Interviewer: The target is UPF0175 protein APE_0276a, from Archaea. Its sequence is: MAGIGSRRIVIEVPEGLRVPPGELEKRLRIELALRLYEKGIASLGQARKIAGLSKWDFLELLAREGIPLHYSEEELKEDLEVAKKLAEK
The starting binder is an antibody Fv, with VH and VL each numbered sequentially: VH: EVKLVESGGGLVKPGGSLKLSCAASGFKFKTYRMSWIRQTPEKRLEWVATIGPEEFLKYYPDSVKGRFTISKDNARNTLYLQMSSLRSGDTALYYCTRFPSIFTNESVWGQGTTVTVSS VL: DVLMTQTPLSLPVSLGDQASISCRSSQSLPKYNGEYYLEWYLQKPGQSPKLLIYKASNRASGVPDRFSGSGSGTDFTLKISRVEAEDLGVYYCFQYNDSSLTFGSGTKLEIK

Modelled complex:
Amino acid sequence: MAGIGSRRIVIEVPEGLRVPPGELEKRLRIELALRLYEKGIASLGQARKIAGLSKWDFLELLAREGIPLHYSEEELKEDLEVAKKLAEK
Amino acid sequence: EVKLVESGGGLVKPGGSLKLSCAASGFKFKTYRMSWIRQTPEKRLEWVATIGPEEFLKYYPDSVKGRFTISKDNARNTLYLQMSSLRSGDTALYYCTRFPSIFTNESVWGQGTTVTVSS
Amino acid sequence: DVLMTQTPLSLPVSLGDQASISCRSSQSLPKYNGEYYLEWYLQKPGQSPKLLIYKASNRASGVPDRFSGSGSGTDFTLKISRVEAEDLGVYYCFQYNDSSLTFGSGTKLEIK
């Protein structure tokens, strides 16, 4: 709703993580989003924003990871807010 | 390998009902979103319905909302479209589709099944 | 809902010509991870549409490099550098976002 913003956090990771070159940030965003959603810390809309994925891509990702979709009034409200912001641009 | 085959089209009077089926093979059907797209006699392509990986996740444009129901049976790899309160404007070739997504860069369409609404 | 306007509606060409097809959206398309979810399709007579370009500029598997896609925001373009007979048919642009899936009206590429 009003006041929706973002925070920037810097995290140092060790060298030698086993990800293809140039894909570390994308992989970390996806893993963080999945875990925060699975634990109920992030709503569907928040997790999608962290991952940088469309609704449809994130839903497919959840399905492949075997993470149950949970549905809450907050998740519905955030989906509506994302749609409104996309329409205003 | 990846294949979608639609069936169930036909001639229907206005106000009537019809159920379309789409048999899917060659991929993990349950983890993908699936869509119905129709092509009108004027050759316009129109979105009809989309279902998410979860069977309860269903989305429609306003033009068919309340009249059409998309569903799927993940155990049988089959997508459905239940159409009711049909109008002449629903006359079209109906395609079952799987669009590119996070897990595939392929776009898969069946051959389509024709629905004709005529009195 | 996002409207997708294609121009021209008909594009007569001679074989070997360059062709350019424009697709304009009624509102700025969303970007996901730096990419627009915009696609180009070719439908030949009697066939279902086949994917040419995904994410605005990536060629689908098996698509010749004479096809290229570009654009951003509201304006997207498909170019064919040297038209061959197998390229004739109707071209559609397509966008999908969280709430809607929208095709352009189509551009018929045909011989003069």
């Amino acid at each position: 709703m009003a006041g929706i913003g973002s925070r920037r956090i810097v995290i140092e990771v060790p060298e030698g993580l086993r990800v293809p070159p140039g894909e570390l940030e994308k992989r970390l965003r996806i893993e963080l989003a999945l875990r925060l959603y699975e634990k109920g810390i992030a709503s569907l809309g928040q997790a999608r924003k962290i991952a940088g994925l469309s609704k449809w891509d994130f839903l497919e990702l959840l399905a492949r990871e075997g993470i149950p979709l949970h549905y809450s009034e907050e998740e519905l409200k955030e989906d509506l807010e994302v749609a409104k912001k996309l329409a205003e641009k | 390998e990846v294949k979608l085959v639609e069936s169930g089209g036909g001639l229907v009077k206005p106000g009537g009902s019809l159920k379309l089926s789409c048999a899917a093979s060659g991929f993990k059907f349950k983890t993908y979103r699936m869509s119905w797209i129709r092509q009108t006699p004027e050759k316009r392509l129109e979105w009809v319905a989309t279902i998410g990986p979860e069977e309860f996740l269903k989305y429609y444009p306003d033009s068919v909302k309340g009249r059409f129901t998309i569903s799927k049976d993940n155990a049988r790899n089959t997508l459905y479209l239940q159409m009711s309160s049909l109008r002449s404007g629903d006359t079209a070739l109906y395609y079952c589709t799987r669009f590119p997504s996070i897990f595939t860069n392929e776009s898969v369409w069946g051959q389509g099944t024709t629905v004709t609404v005529s009195s | 809902d996002v409207l997708m306007t294609q121009t021209p509606l008909s594009l007569p060409v001679s074989l070997g010509d360059q062709a350019s097809i424009s697709c304009r959206s009624s509102q700025s398309l969303p970007k996901y991870n730096g990419e627009y979810y915009l696609e180009w399709y070719l439908q030949k007579p009697g066939q279902s549409p086949k994917l040419l370009i995904y994410k605005a500029s990536n060629r689908a598997s098996g698509v010749p490099d004479r096809f290229s896609g570009s654009g951003s925001g509201t304006d997207f373009t498909l170019k064919i550098s040297r038209v061959e007979a197998e390229d004739l048919g109707v071209y559609y642009c397509f966008q999908y976002n969280d709430s809607s899936l929208t095709f352009g009206s189509g551009t018929k590429l045909e011989i003069k």

Designer: Everything we discuss, structures and outcomes alike, is computed rather than measured: likely, but unverified, predictions from a structural model.

Interviewer: The first candidate combines VH p.Tyr32Phe and p.Phe103Leu with VL p.Asn33Gln and p.Tyr96Lys. Do these changes favour binding or disfavour it?

Designer: In the starting design, VH Tyr32, in CDR-H1, only grazes target Glu60 and Arg64, while VH Phe103, in CDR-H3, packs against Glu60, Leu61 and Arg64. VL Asn33, in CDR-L1, shares a backbone hydrogen bond with Gly52, and VL Tyr96, in CDR-L3, has no steady contact. Together the changes are predicted to favour binding, so this becomes the best design so far. VL Gln33 keeps the backbone bond, packs on Lys26 and Leu53, and its side chain hydrogen-bonds the backbone of Ala51. VH Leu103 still covers Glu60 and Arg64. The longer glutamine may help by reaching more of the target, but the four changes can't be separated.

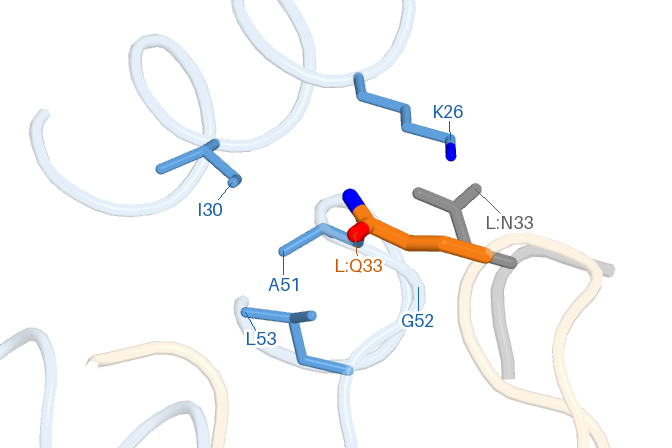
VL p.Asn33Gln, with the old side chain in gray, the new one in orange and target residues Lys26, Ala51, Gly52 and Leu53 among those in blue. In every panel, a dashed line is a polar contact in that particular model; the discussion ignores those that don't recur across predictions.

Interviewer: Next come VH p.Leu103Phe and p.Asn105Asp with VL p.Gln33Tyr and p.Ser99Pro. Do they improve complementarity at the interface with the target?

Designer: VH Leu103 and VL Gln33 make the contacts just described; VH Asn105, in CDR-H3, and VL Ser99, in CDR-L3, make no steady ones. No, binding is predicted to worsen, and the best design so far stands. VH Phe103 regains Leu61, and VL Tyr33 packs on Lys26, Arg29, Ala51 and Gly52. However, VL Asp98 loses its salt bridge with target Arg48. That lost charge pairing may explain part of the decline, though no single change can be blamed.

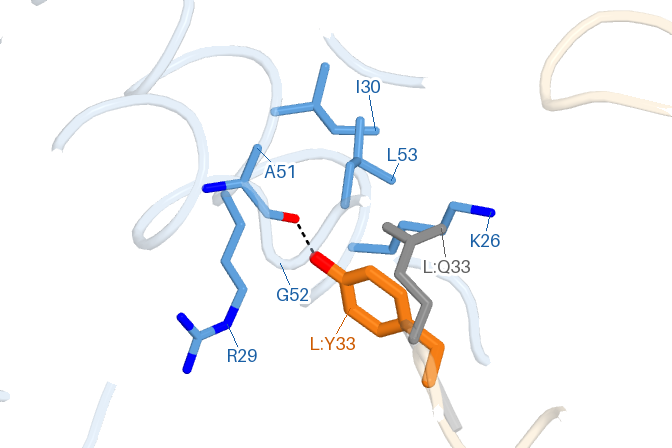
VL p.Gln33Tyr beside target residues Lys26, Arg29, Ala51, Gly52 and Leu53.

Interviewer: Now a single change, VH p.Arg33His. With respect to the target, is this candidate predicted to be an improvement on the best design so far?

Designer: VH Arg33 sits in CDR-H1, packing on target Trp56 while its backbone hydrogen-bonds Glu60. Yes, an improvement is predicted, and the change is carried forward. VH His33 keeps both contacts, adds packing on Leu59 and Glu60, and gains a side-chain hydrogen bond to Glu60. A smaller aromatic ring that is also polar probably suits this mixed patch, and here the credit belongs to one change.

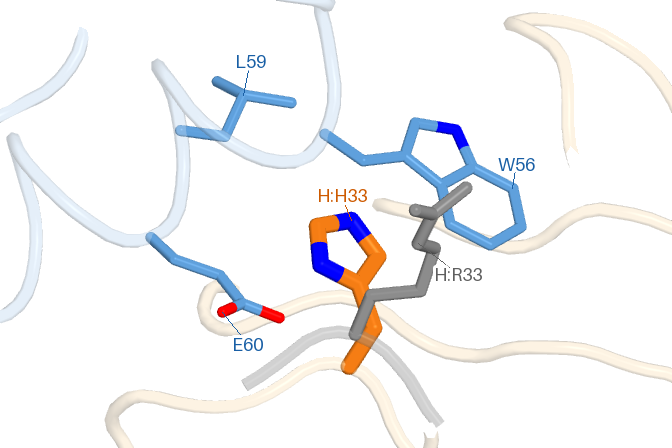
VH p.Arg33His facing target residues Trp56, Leu59 and Glu60.

Interviewer: Could I trouble you to assess whether VH p.Ser101Ile with VL p.Tyr32Leu, p.Tyr37Gln and p.Lys96Tyr turns this into a better or a worse binder?

Designer: VH Ser101, in CDR-H3, hydrogen-bonds Glu60. In CDR-L1, VL Tyr32 packs on Leu53 and Ser54, and VL Tyr37 both packs on and hydrogen-bonds Asp57. VL Lys96 now packs on Trp56. The prediction is a far worse binder, so the set is dropped. VH Ile101 and VL Gln37 have no steady contact, VL Leu32 keeps only Ser54, and VL Tyr96 makes only marginal contacts. The neighbouring VH Ile102 also loses its backbone hydrogen bond to Asp57. Losing several polar contacts to the acidic residues at once is a likely reason.

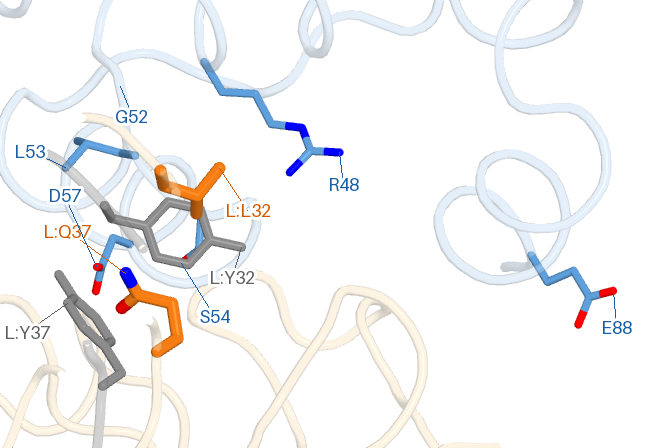
VL p.Tyr32Leu and p.Tyr37Gln near target residues Leu53, Ser54 and Asp57.

Interviewer: For VH p.Phe32Tyr, p.His33Gln and p.Glu54Asp with VL p.Leu101Met, what is your best estimate: is binding strengthened, weakened or preserved?

Designer: VH Phe32 grazes Glu60, and VH His33 has the contacts we just saw. VH Glu54, in CDR-H2, packs on Leu69, and VL Leu101, in CDR-L3, packs on Trp56. Weakened, by this prediction, so nothing is kept. VH Gln33 retains Trp56 and Glu60 but not Leu59, VH Asp54 hardly reaches Leu69, and VL Met101 has no steady contact. Reduced nonpolar packing may be responsible, with the shares unknown.

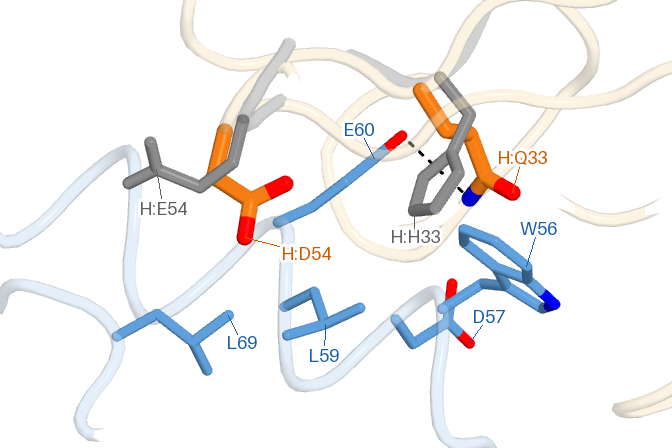
VH p.His33Gln and p.Glu54Asp near target residues Trp56, Leu59, Glu60 and Leu69.

Interviewer: We are deciding which designs to keep. Should the VH p.Thr31Val candidate bind the target worse than the best design so far?

Designer: VH Thr31, in CDR-H1, packs on Ala63. No, it is predicted to bind about the same, and threonine stays. VH Val31 packs on Ala63 too. The two side chains are similar in size, which probably explains the small effect.

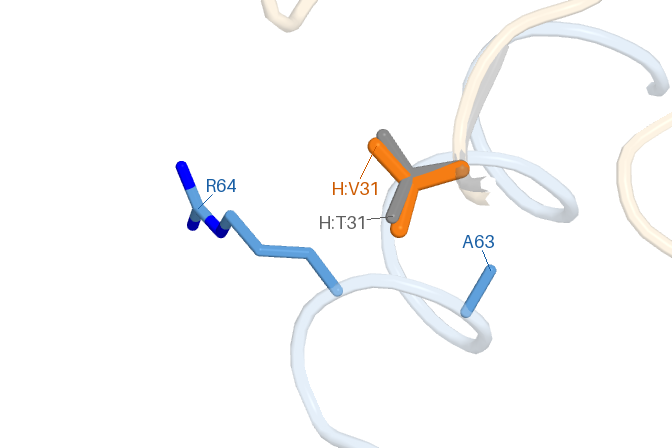
VH p.Thr31Val beside target residues Ala63 and Arg64.

Interviewer: Four VL changes come next: p.Tyr32Gln, p.Gln33Phe, p.Tyr37Arg and p.Asp98Tyr. Do they favour binding or disfavour it?

Designer: The first three residues contact Leu53 and Ser54, the Lys26 to Leu53 stretch, and Asp57, respectively. VL Asp98, in CDR-L3, forms a salt bridge with Arg48 and also holds Lys55. The set is predicted to disfavour binding strongly, and it is discarded. The model is too unsure of how this candidate sits on the target for new contacts to be read. Removing the negative charge that faces Arg48 may contribute, but the contacts can't settle it.

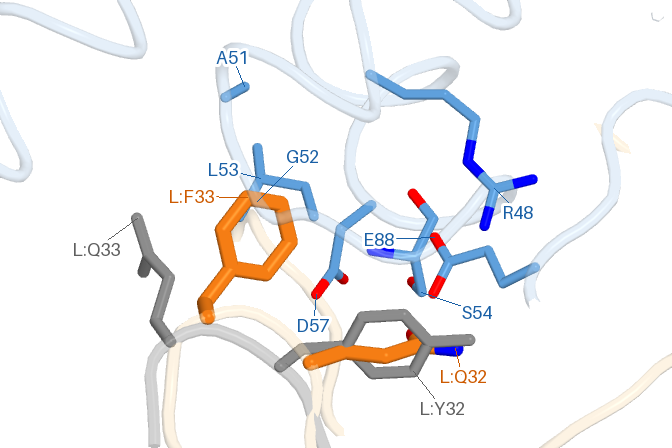
VL p.Gln33Phe and p.Tyr32Gln, laid onto the earlier design's pose, with target residues Ala51, Gly52, Leu53 and Ser54 among those drawn.

Interviewer: Do VH p.Thr31Ile, p.His33Gln and p.Thr104Ser with VL p.Tyr37Lys improve complementarity at the interface?

Designer: VH Thr31 packs on Ala63, VH His33 on Trp56, Leu59 and Glu60, and VL Tyr37 on Asp57, with a hydrogen bond. VH Thr104, in CDR-H3, has no steady contact. No, binding is predicted to become far worse, and the best design so far is unchanged. Yet VH Ile31 adds Arg64 to its packing, and VL Lys37 forms a salt bridge with Asp57. Against that, VH Gln33 misses Leu59 and VL Leu101 leaves Trp56. These losses seem too modest to explain so large a drop.

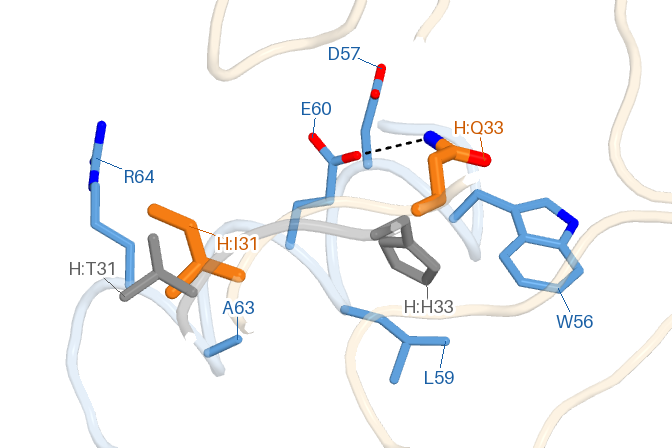
VH p.His33Gln and p.Thr31Ile near target residues Trp56, Leu59, Glu60, Ala63 and Arg64.

Interviewer: Is the VH p.Leu57Ala candidate predicted to be an improvement on the best design so far?

Designer: VH Leu57, in CDR-H2, packs on Leu59, Leu69 and Leu76. No, the two are predicted to be roughly equal, and leucine is retained. VH Ala57 has no steady contact, but VH Pro53 gains Leu59 and VH Phe99 gains Trp56, while VH Tyr59 lets go of Trp56. The new packing may make up for what the small alanine gives away.

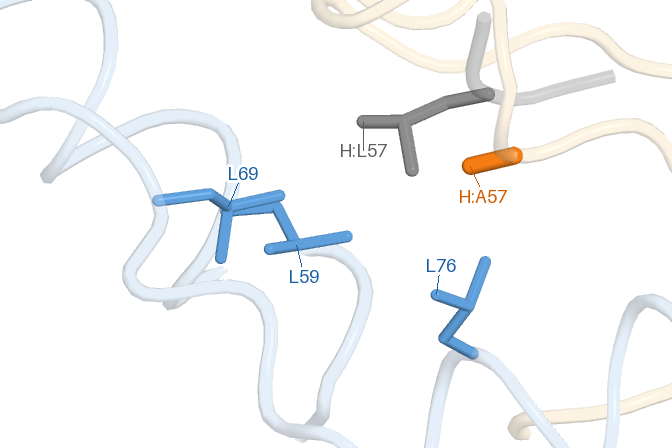
VH p.Leu57Ala beside target residues Leu59, Leu69 and Leu76.

Interviewer: Does VL p.Tyr32Asp turn this into a better or a worse binder?

Designer: VL Tyr32 packs on Leu53 and Ser54. Neither; it is predicted to stay comparable, so tyrosine remains. VL Asp32 packs on Leu53 and hydrogen-bonds Ser54, but its negative charge lies close to that of Asp57. Gain and repulsion may roughly cancel.

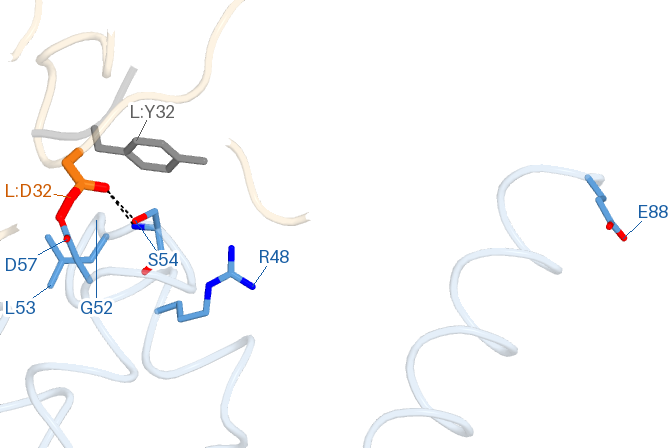
VL p.Tyr32Asp near target residues Leu53, Ser54 and Asp57.

Interviewer: Your best estimate for VH p.Phe32Pro, p.Glu54Asp, p.Tyr59Phe and p.Ile102Pro: is binding strengthened, weakened or preserved?

Designer: VH Phe32 grazes Glu60, VH Glu54 packs on Leu69, and VH Tyr59, in CDR-H2, packs on Trp56. VH Ile102, in CDR-H3, packs on Asp57 and Leu61, and its backbone hydrogen-bonds Asp57. Greatly weakened, by this prediction, and the set is rejected. VH Pro102 still packs on both residues, but the backbone hydrogen bond is gone. VH Phe59 adds Leu80 and Lys84, and VH Asp54 keeps Leu69. The missing bond is a plausible factor, not an isolated one.

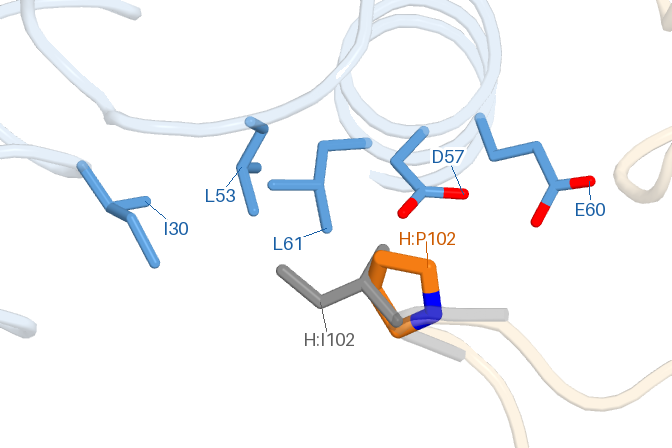
VH p.Ile102Pro near target residues Leu53, Asp57 and Leu61.

Interviewer: Should the VL p.Gln33Ser candidate bind the target worse than the best design so far?

Designer: VL Gln33 packs on Lys26 and Leu53 and hydrogen-bonds Ala51 and Gly52. No, about the same is predicted, and glutamine stays. The shorter VL Ser33 keeps just a side-chain hydrogen bond to the backbone of Gly52. Glutamine's additional contacts therefore seem to add little by themselves.

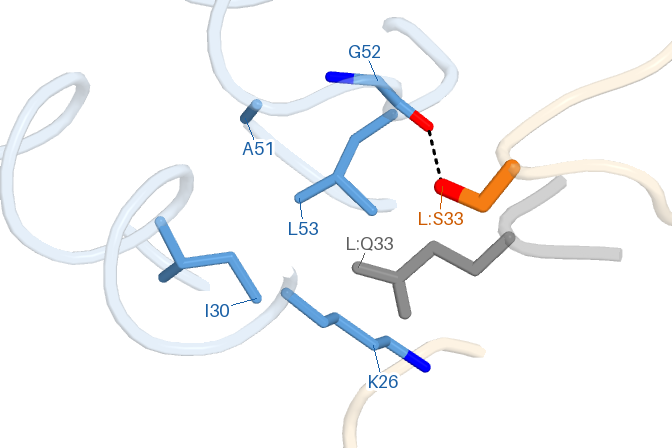
VL p.Gln33Ser beside target residues Lys26, Ala51, Gly52 and Leu53.

Interviewer: Do VH p.Tyr59Ile and p.Leu103Trp with VL p.Asp98Thr and p.Leu101Ile favour binding or disfavour it?

Designer: VH Tyr59 and VL Leu101 both pack on Trp56, VH Leu103 packs on Glu60 and Arg64, and VL Asp98 pairs with Arg48 and holds Lys55. They are predicted to disfavour it strongly, so the best design so far stands. VH Trp103 gains Leu61 and a hydrogen bond to the backbone of Glu60, and VL Ile101 keeps Trp56. But VH Ile59 scarcely meets Trp56, VL Thr98 only packs on Lys55, and the whole binder shifts. Uncharged threonine cannot replace the salt bridge, a likely part of the loss.

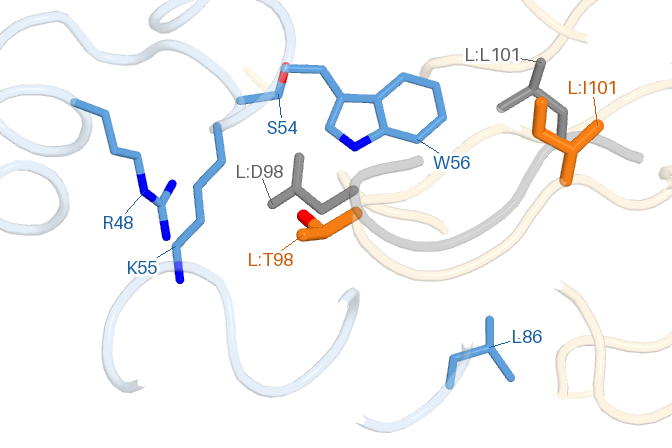
VL p.Asp98Thr and p.Leu101Ile near target residues Arg48, Lys55 and Trp56.

Interviewer: Do VH p.Thr31Ile, p.Glu54Asp, p.Glu55Pro and p.Leu57Ile improve complementarity at the interface?

Designer: VH Thr31 packs on Ala63, VH Glu54 on Leu69, and VH Leu57 on Leu59, Leu69 and Leu76; VH Glu55, in CDR-H2, has no steady contact. Yes, binding is predicted to improve, and all four changes are carried forward. VH Ile31 adds Arg64, VH Asp54 keeps Leu69 and hydrogen-bonds Tyr71, and VH Ile57 holds only Leu69. VH Tyr59 exchanges Trp56 for a hydrogen bond to Lys55, while VH Phe99 takes up Trp56. The added polar contacts may help, but the credit is shared.

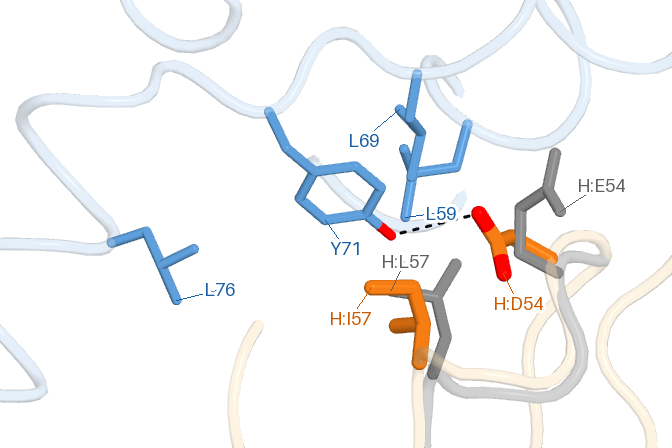
VH p.Leu57Ile and p.Glu54Asp near target residues Leu59, Leu69, Tyr71 and Leu76.

Interviewer: And is VL p.Tyr32Asn predicted to be an improvement on the best design so far?

Designer: VL Tyr32 still packs on Leu53 and Ser54. No, roughly equal is the prediction, and tyrosine stays. VL Asn32 packs on Leu53 and hydrogen-bonds the backbone of Ser54, so a polar contact may stand in for the lost aromatic packing.

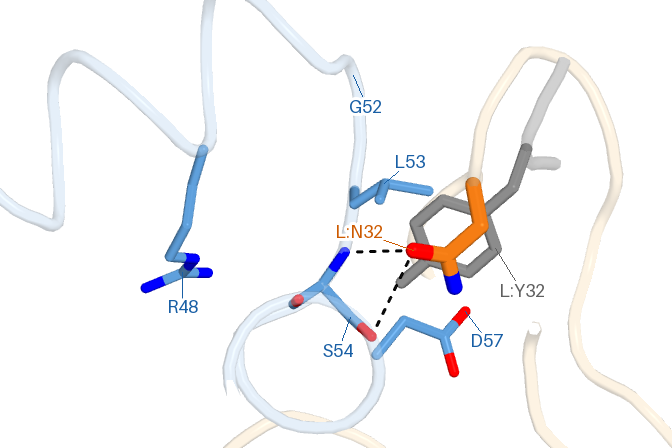
VL p.Tyr32Asn beside target residues Leu53, Ser54 and Asp57.

Interviewer: Which design comes out on top?

Designer: The one carrying the VH Ile31, Asp54, Pro55 and Ile57 set, predicted to be far better than the start. Its sequence is: VH: EVKLVESGGGLVKPGGSLKLSCAASGFKFKIFHMSWIRQTPEKRLEWVATIGPDPFIKYYPDSVKGRFTISKDNARNTLYLQMSSLRSGDTALYYCTRFPSILTNESVWGQGTTVTVSS VL: DVLMTQTPLSLPVSLGDQASISCRSSQSLPKYQGEYYLEWYLQKPGQSPKLLIYKASNRASGVPDRFSGSGSGTDFTLKISRVEAEDLGVYYCFQKNDSSLTFGSGTKLEIK

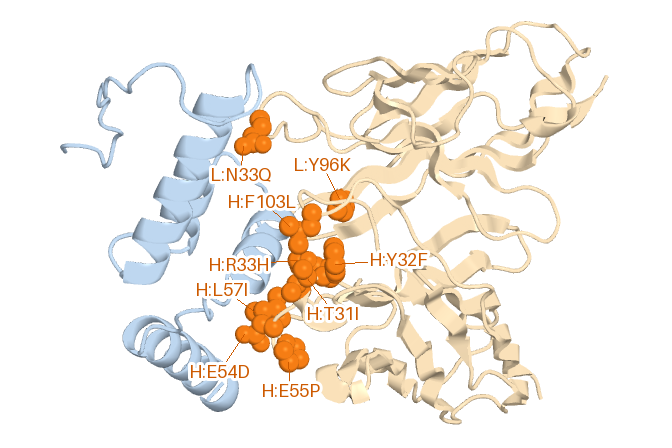
The whole complex, with the target in pale blue, the binder in pale orange and the side chains that differ from the start as orange spheres.

Interviewer: So what does this target want from a binder?

Designer: The predictions favor a compact, polar aromatic at VH 33, where histidine meets Trp56, Leu59 and Glu60; its gain over arginine is the clearest lesson. Glutamine there appears only in losing groups.

They also favor keeping VL Asp98 opposite Arg48, VL Tyr37 against Asp57, VH Ser101 near Glu60, and VH Ile102 with its backbone bond to Asp57. Every replacement at these positions belongs to a far worse group, so their individual weights are unknown. Even a lysine at VL 37 that pairs with Asp57 doesn't rescue its group.

Around Ala63, Leu69 and Tyr71, isoleucines at VH 31 and 57 with aspartate at VH 54 work as part of a set. That aspartate also occurs in losing groups, so it is no guarantee.

Some positions look forgiving when changed alone: VH 31 accepts valine, VH 57 alanine, VL 32 aspartate or asparagine, and VL 33 serine. VH 103 remains unresolved, since leucine, phenylalanine and tryptophan were only tried in company. Above all, avoid giving up several polar or charged contacts at once, and don't assume that a new contact means better predicted binding.